# Substitutions in a nanobody against a CinA C-terminal domain-containing protein

The target is a bacterial CinA C-terminal domain-containing protein.

Target sequence: MEKKLLETIKKVHVFFKQNGYTLSVAESCTGGLISHLITALPGASIFFEAGVVSYSADAKSSLLEVSRDCINRYGVVSPETAREMAEKIRRLTDTDFSLSTTGNLGPDVLEGKERGLIFIAVRMRRKTAVRELRLKGPRGKIKEEASLLALQFLLEIADKQETDQRKFR

Starting nanobody (VHH), numbered sequentially along the chain: QVQLVESGGGLVQPGGSLRLSCAASGRFEEIPNINWVRQPPGKGLEWVSGIWLEVNWKTYADSVEGRFTIIRDNDKKMVYLQMTSLKTEDTAVYYCARTDGRRRYILYEGQGTQVTVSS

This is the structural model for those sequences.
């Protein structure tokens, strides 16, 4: 595991454990790598509720309840699908935060979209943040980089939410 | 048990610099994070900056990012807030505090240190 991935996972563990937050993950293109990375350090069960890999369009509907209209209109590689994946996994697991990934690792074009086009989303109780990634390189490198950037996005969004909700005494 | 006491406030002109100190007594290594919060005149408390000590992860409010730096000194059991490019809206009483993570409270016990930015 690269040093940067390990440092990011340590921050995820510290942040969620110390604040008492819970997390769920809905993965597509990352194939379970985010869930693997989270669970590579001891103590993940304190905050990590579930990771679901919904790789096919049908699985996104059947496992996560992503609307078929969303998939039909926007495709599986879209910010709309990433948003719904995060929203649905959070609702199904009742966690404070959720993280989703969907995209095209290549080598071929998918849904008319270039390889390396990936959407990540973070859902919290009242808000969903979505980010587009455009990554280059071999499939394995894109998968690792997407996983790293998704976890970094999670920390960015979760830290901002924690700051906005802090109480003083 | 750990106590946090802030100091180093003063009067500075706009554009000036000042360094605040947060002294920890007791078991510094057991504090998960240390924060700076401030109370501007007639307003509520607002969070300024924090550091997650185990992973040396520093975070800043949007209003101070790029101007303020949080610094730790393990040997002296100190955390500092280095403030630069100070503005009149930075005028406030500053506190250093720790987090009660499960209840999401920021706990501060000192009297605060006054920072006044004016011409």
């Amino acid at each position: 595991m690269e040093k940067k991935l390990l440092e990011t996972i340590k921050k995820v563990h510290v942040f969620f454990k110390q604040n008492g937050y819970t997390l769920s993950v809905a993965e597509s293109c990352t194939g379970g790598l985010i869930s693997h990375l989270i669970t590579a350090l001891p103590g993940a069960s304190i905050f990590f509720e579930a990771g679901v890999v919904s790789y096919s369009a049908d699985a996104k509907s059947s496992l996560l309840e992503v609307s078929r209209d969303c998939i039909n209109r926007y495709g599986v590689v879209s910010p709309e699908t990433a948003r719904e994946m995060a929203e649905k996994i959070r609702r199904l697991t009742d966690t404070d935060f959720s993280l989703s990934t969907t995209g095209n690792l290549g080598p071929d074009v998918l849904e008319g979209k270039e390889r390396g086009l990936i959407f990540i989303a973070v859902r919290m109780r009242r808000k969903t943040a979505v980010r587009e990634l455009r990554l280059k390189g071999p499939r394995g490198k894109i998968k690792e980089e997407a996983s790293l950037l998704a976890l970094q996005f999670l920390l960015e969004i979760a830290d901002k939410q924690e700051t906005d909700q802090r109480k003083f005494r | 048990q750990v106590q946090l006491v802030e100091s180093g406030g003063g009067l500075v002109q706009p554009g000036g610099s000042l360094r605040l100190s947060c002294a920890a007594s007791g078991r510094f290594e057991e504090i998960p994070n240390i924060n700076w919060v401030r109370q501007p005149p007639g307003k509520g408390l607002e969070w300024v900056s924090g550091i997650w000590l185990e992973v040396n992860w520093k975070t800043y409010a949007d209003s101070v990012e790029g101007r303020f730096t949080i610094i730790r000194d393990n040997d002296k059991k100190m955390v500092y807030l280095q403030m630069t490019s100070l503005k009149t809206e930075d005028t406030a009483v500053y506190y250093c505090a720790r987090t009660d993570g499960r209840r999401r409270y920021i706990l501060y016990e000192g009297q605060g240190t006054q920072v006044t930015v004016s011409s």

All structures and effects described here are predictions, and none rests on a binding measurement.

## Round 1: G101Q, Y105F and Y108N

With G101Q, Y105F and Y108N in its CDR3 loop, the nanobody is predicted to bind worse. In the starting design, binder G101 grazes target Q18, and binder Y105 lies against K167 and R169 in the target's C-terminal tail. Binder Y108 rests on target F168 and R169, with a hydrogen bond between its backbone and that of R169.

The variant cannot be placed reliably on the target, so its contacts are unknown. Trading the ring at 108 for a small amide may cost packing, but the three substitutions are not separated. The starting sequence remains the working design.

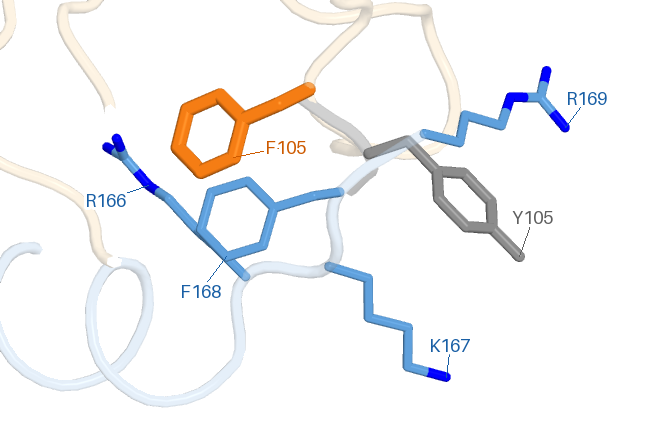
Y105F overlaid on the earlier design's pose, with the old side chain in gray, the new one in orange and target R166, K167, F168 and R169 in blue. The close-ups each come from a single predicted structure, whose polar contacts are dashed; some don't hold up in repeat predictions, and the text doesn't count them.

## Round 2: W52H

Predicted affinity falls with the single CDR2 substitution W52H. Binder W52 covers V14, F15 and Q18 on a target helix, whereas the histidine variant has no dependable bound arrangement. Histidine is smaller and more polar than tryptophan and probably covers this largely nonpolar patch less well. W52 is retained.

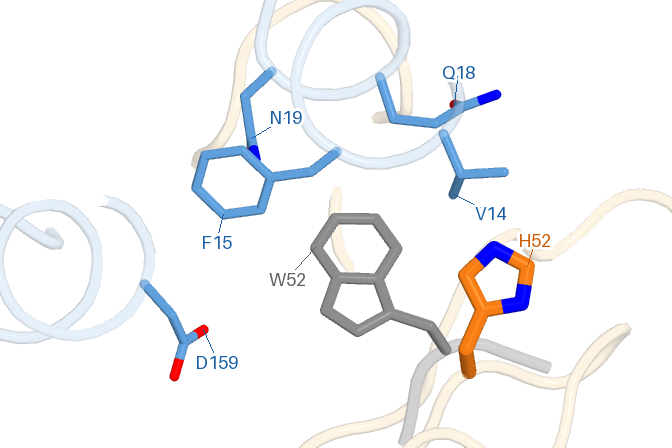
W52H superimposed on the earlier design's pose, beside target V14, F15, Q18, N19 and D159.

## Round 3: Y105W, I106L and L107D

Combining Y105W, I106L and L107D makes the modelled interaction weaker. In the working design, this stretch of CDR3 runs along the target's tail. Binder Y105 meets target K167 and R169, and binder L107 also leans on R169. Binder I106 sits against target R166 and F168 while pairing its backbone with K167 and R169.

The variant's position is uncertain. A bulkier ring, altered branching or a new charge could each disturb this stretch, and none can be singled out. The working design is unchanged.

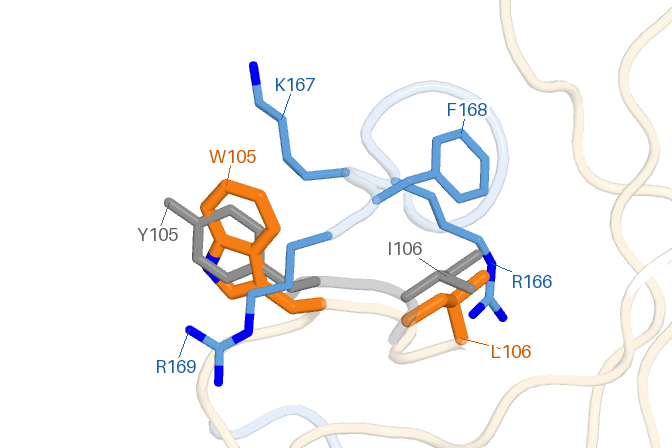
I106L and Y105W with target R166, K167, F168 and R169.

## Round 4: V55F

The CDR2 variant V55F is predicted to bind worse. Binder V55 nestles against K10 and K11 on the target helix, where the hydrocarbon portions of the lysines can accommodate a compact nonpolar group. No trustworthy complex emerges with phenylalanine. Since both residues are hydrophobic, size or shape is the likelier cause, and valine stays.

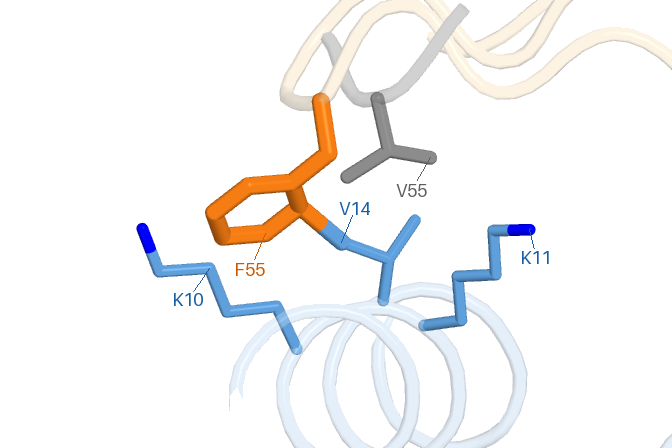
V55F next to target K10, K11 and V14.

## Round 5: L107E

L107E leaves predicted affinity about the same. Binder L107 rests against target R169, while the glutamate only brushes it. An acid might be expected to pair with this arginine, but no salt bridge appears. The leucine contact seems to contribute little, and the working design keeps L107.

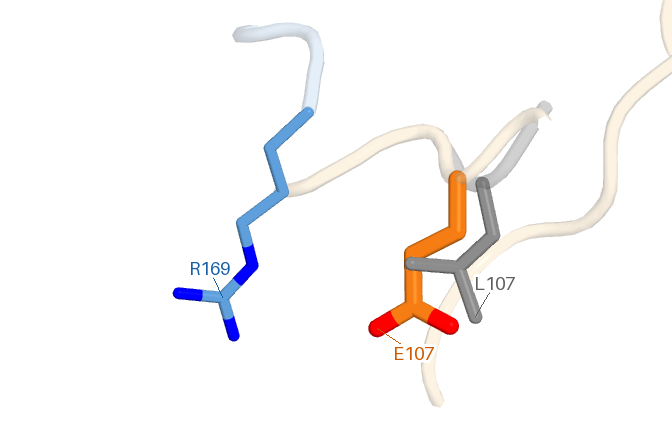
L107E beside target R169.

## Round 6: G101P, Y105T and I106L

The modelled interaction gets stronger with G101P, Y105T and I106L. Binder P101 has no persistent target contact, giving up glycine's faint touch on target Q18. At binder position 105, threonine meets target F168 and R169, where tyrosine meets K167 and R169. Binder L106 preserves isoleucine's packing against target R166 and F168 and its backbone pairing with K167 and R169. Elsewhere, binder R104 gains a salt bridge to target D96.

Proline may stiffen the loop, and the smaller threonine may fit the tail more easily, but the gain belongs to the set. All three substitutions enter the working design.

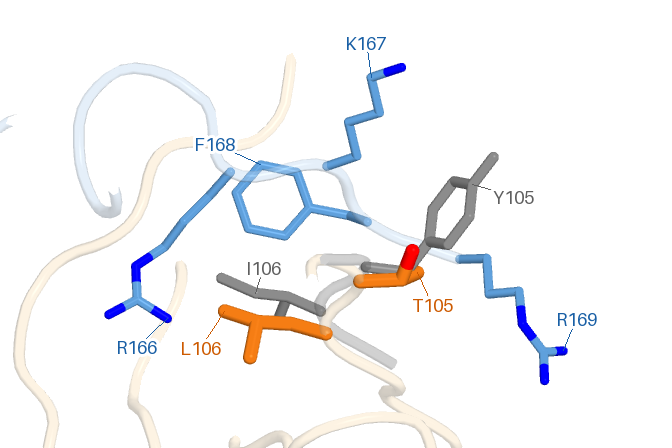
I106L and Y105T alongside target R166, K167, F168 and R169.

## Round 7: W52S, W57Y and T105W

W52S, W57Y and T105W together make predicted affinity fall sharply. In the working design, binder W52 covers target V14, F15, Q18 and N19, and binder W57 spans two target helices through K11, F15, L155 and D159. Binder T105 lies against F168 and R169 in the target's tail.

The variant has no well-defined placement. Serine removes the ring system at 52 and tyrosine shrinks it at 57, so lost helix coverage is a plausible cause, although T105W may contribute. None is carried forward.

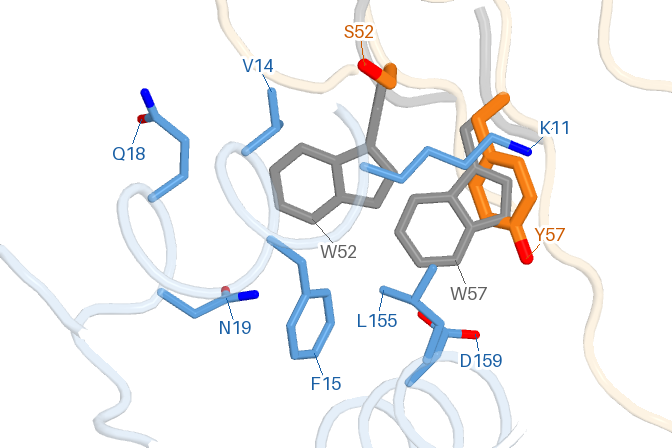
W57Y and W52S laid onto the earlier design's pose, among target K11, V14, F15, Q18, N19, L155 and D159.

## Round 8: L107E

Applied to the current working design, L107E again leaves the modelled interaction essentially level. This time binder E107 forms a salt bridge with target R169 in place of leucine's packing. Binder N35 also gains a hydrogen bond to target R166, while binder R104 loses its salt bridge to target D96.

These changes may offset one another, and exposed charge pairs often yield little because both partners are already well hydrated. The substitution is not adopted.

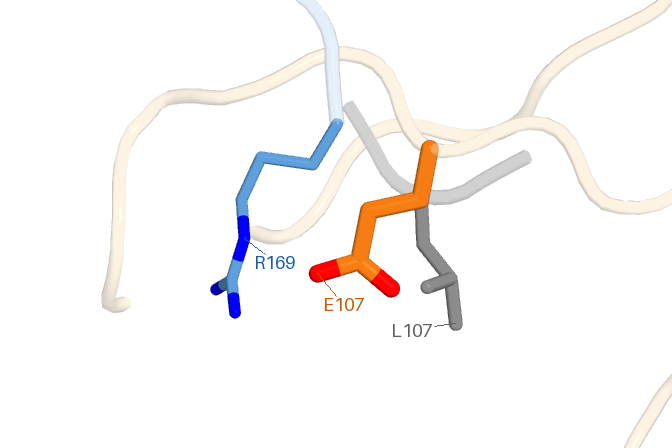
L107E shown with target R169.

## Round 9: D100Q, T105W and Y108F

The variant carrying D100Q, T105W and Y108F is predicted to bind far better. Binder position 100 exchanges a salt bridge with target R169 for a backbone-mediated hydrogen bond to target Q18. Binder W105 keeps threonine's contact with target R169 but not with F168. Binder F108 stays against target F168 and loses tyrosine's packing and backbone bond with R169.

Neighbouring contacts change too. Binder R102 and R103 gain backbone-mediated hydrogen bonds to target Q18, binder R104 leaves target D96 and meets N19, and binder L107 parts from target R169. CDR3 appears to shift some of its hold from the end of the tail to the helix, which may explain the gain. This round does not reveal which substitution is responsible, and all three join the working design.

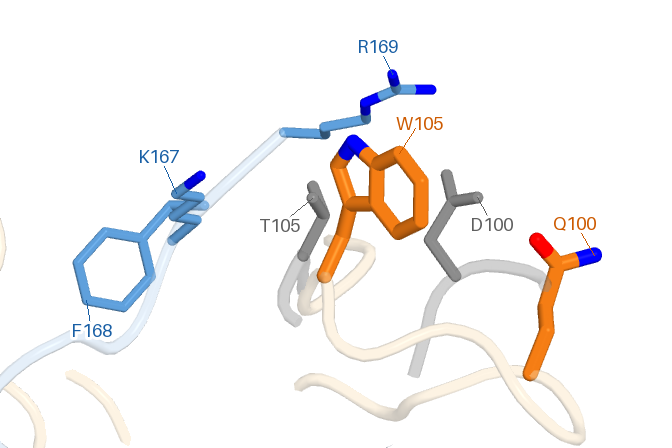
T105W and D100Q with target K167, F168 and R169.

## Round 10: T99Y, R102D and F108N

With T99Y, R102D and F108N, the modelled interaction becomes much weaker. Binder T99 only skims target Q18 and R166, whereas Y99 lies against target E162 and R166 and hydrogen-bonds to E162. Binder N35 gains a hydrogen bond to target R166, and binder P101 reaches target Q18 and N19.

However, binder D102 and N108 make no lasting target contact, forfeiting the bond to target Q18 and the packing against target F168, respectively. Binder P32 loses its packing and Q100 its hydrogen bond with target Q18, and binder W52 comes away from target F15. These losses apparently outweigh the new contacts, and the working design stands.

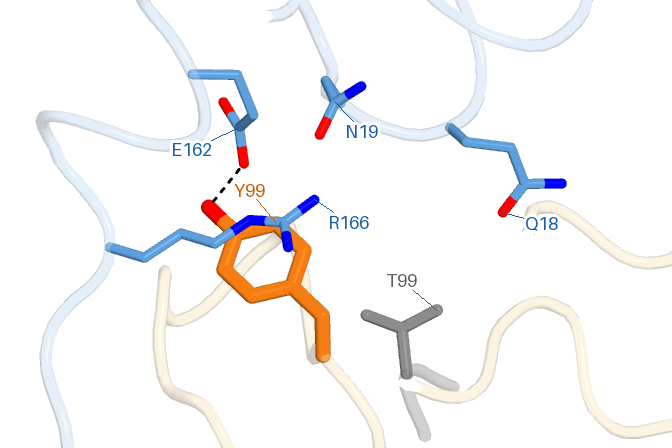
T99Y among target Q18, N19, E162 and R166.

## Round 11: Q100V, W105E and F108Y

Predicted affinity drops when Q100V, W105E and F108Y are introduced. Binder V100 lacks glutamine's hydrogen bond to target Q18. Binder E105 only grazes target K167 and R169, where tryptophan rests against R169. Binder Y108 recovers packing and backbone pairing with target R169 but loses the contact with F168.

Nearby, binder R102 now bonds to target Q18 backbone to backbone, and binder R104 trades a hydrogen bond with target Y21 for one with the backbone of N19. Binder R103 loses its bond to target Q18 and approaches the similarly charged target R169. A looser hold on Q18 and charge repulsion could both matter. The variant is set aside.

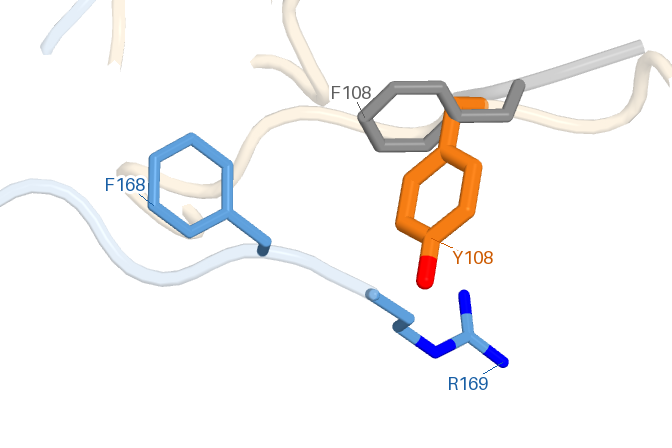
F108Y beside target F168 and R169.

## Round 12: V55D, R103K and L106D

V55D, R103K and L106D give a nanobody that is predicted to bind much worse. In the working design, binder V55 touches target K10 and K11, and binder R103 hydrogen-bonds to target Q18. Binder L106 fits against target R166 and F168 while its backbone pairs with the tail.

The variant's contacts cannot be assigned with confidence. Although both aspartates replace residues near positive target side chains, they remove nonpolar packing and are costly to shield from water. That is a plausible explanation, though an effect of R103K is not excluded. None is kept.

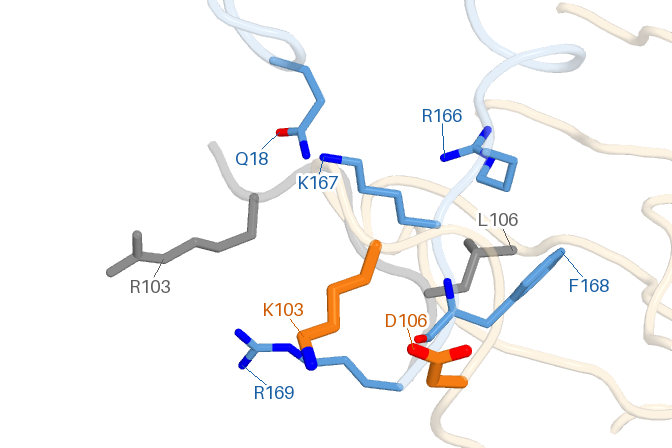
L106D and R103K overlaid on the earlier design's pose, with target Q18, R166, K167, F168 and R169.

## Round 13: W52L, V55Y and F108T

After W52L, V55Y and F108T, predicted affinity falls steeply. The original binder residues serve both the helix and the tail: W52 covers target V14, F15 and Q18, V55 meets target K10 and K11, and F108 lies against target F168.

No reliable complex is obtained for the variant. It removes aromatic surface at 52 and 108 and adds a large ring at 55, where phenylalanine alone is unfavorable in round 4. Any of these may contribute, and the working design stays as it is.

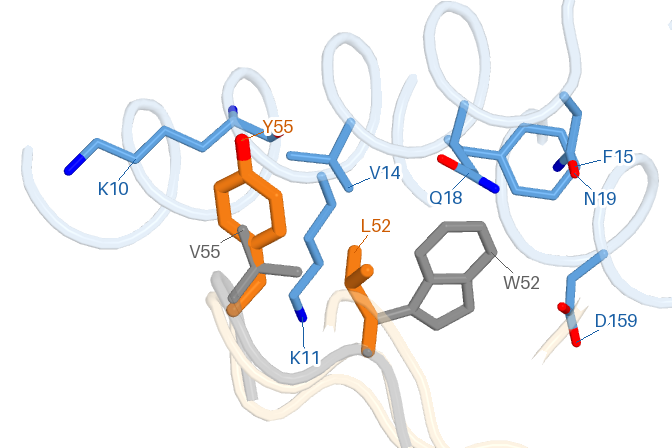
W52L and V55Y superimposed on the earlier design's pose, near target K10, K11, V14, F15 and Q18.

## Round 14: P32L, W52H and W57L

The combination of P32L, W52H and W57L greatly weakens the modelled interaction. Binder P32, in CDR1, sits against target Q18, while binder W52 and W57 flank target F15 and cover the surrounding helical surface.

Where the variant would sit is unclear. W52H is unfavorable by itself in round 2, and shrinking W57 as well probably uncovers more of this patch. The part played by P32L is unresolved. All three original residues remain.

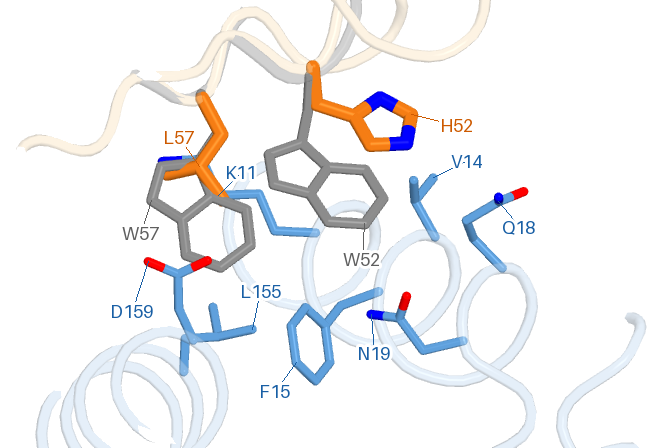
W52H and W57L laid onto the earlier design's pose, with target K11, V14, F15, Q18, N19, L155 and D159.

## Round 15: W105T

Predicted affinity rises with W105T. Both residues lie against target R169, and binder L106 loses its backbone hydrogen bond with target K167, so the contacts do not explain the improvement. T105 enters the working design.

This sequence differs from that of round 6 only by D100Q and Y108F. The large gain in round 9 therefore traces to one or both of those substitutions and does not require the tryptophan.

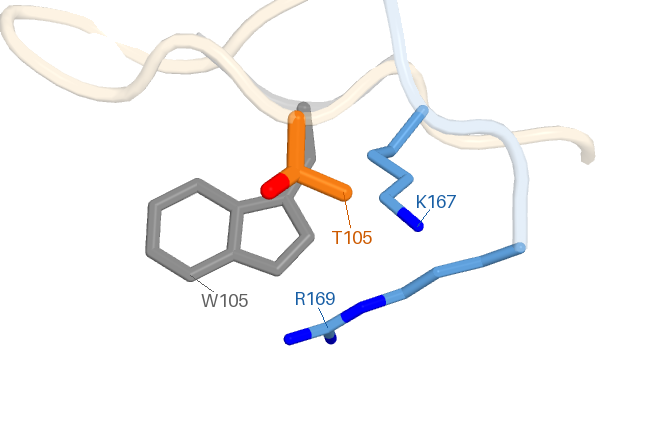
W105T next to target K167 and R169.

## Round 16: R104V

With R104V alone, the nanobody is predicted to bind far worse. Binder R104 lies along target N19 and Y21, hydrogen-bonds to Y21 and forms a salt bridge with target E162. Valine touches N19 and E162 but supplies neither polar interaction, and the salt bridge between binder D62 and target K160 also disappears. The site appears to favor arginine's reach and charged tip, so R104 is retained.

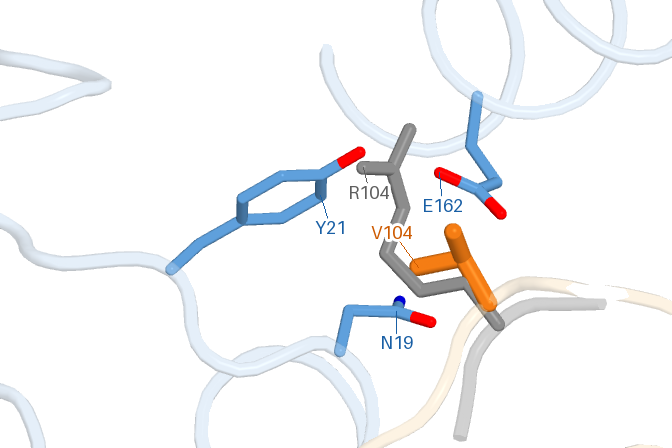
R104V among target N19, Y21 and E162.

## The final design

The best design overall comes from round 15. It carries D100Q, G101P, Y105T, I106L and Y108F, all in CDR3, and is predicted to bind far better than the starting nanobody.

Final sequence: QVQLVESGGGLVQPGGSLRLSCAASGRFEEIPNINWVRQPPGKGLEWVSGIWLEVNWKTYADSVEGRFTIIRDNDKKMVYLQMTSLKTEDTAVYYCARTQPRRRTLLFEGQGTQVTVSS

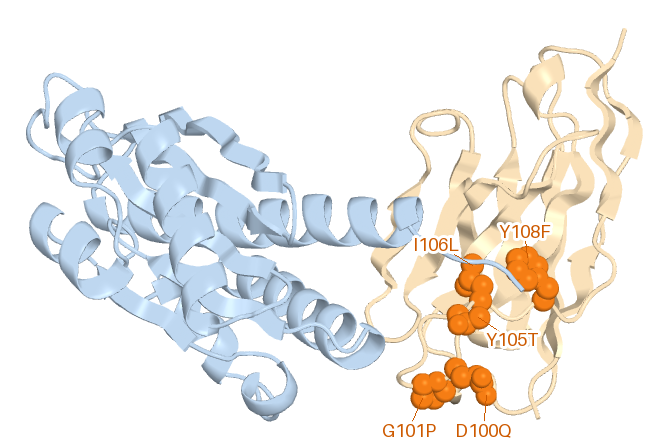
The whole final complex, with the target in pale blue, the binder in pale orange and the side chains that differ from the start as orange spheres.

## What this target wants from a binder

On the target's helices, the predictions favor large aromatic side chains at binder positions 52 and 57 around target F15, with a compact nonpolar residue at 55. Single substitutions support W52 and V55, whereas the case for W57 rests on its contacts and on combined changes. In CDR3, they favor arginine at 104 to reach target Y21 and E162, and a loop shape that lets binder Q100, R102 and R103 hydrogen-bond to target Q18.

At the tail, the favored models surround target F168 with hydrophobic binder residues: L106 and F108 from CDR3, and V37 and L45 from the framework. Threonine is preferred to tryptophan at binder position 105, while 107 accepts leucine or glutamate.

The predictions argue against shrinking the binder's tryptophans at 52 and 57, placing a ring at 55 or putting a short nonpolar residue at 104. Combinations containing aspartate at 55 and 106, or a small polar residue at 108, also fare poorly. An added salt bridge to target R169 brings no clear predicted benefit, and the models give priority to packing around target F15 and F168 and to the polar contacts at target Q18, Y21 and E162.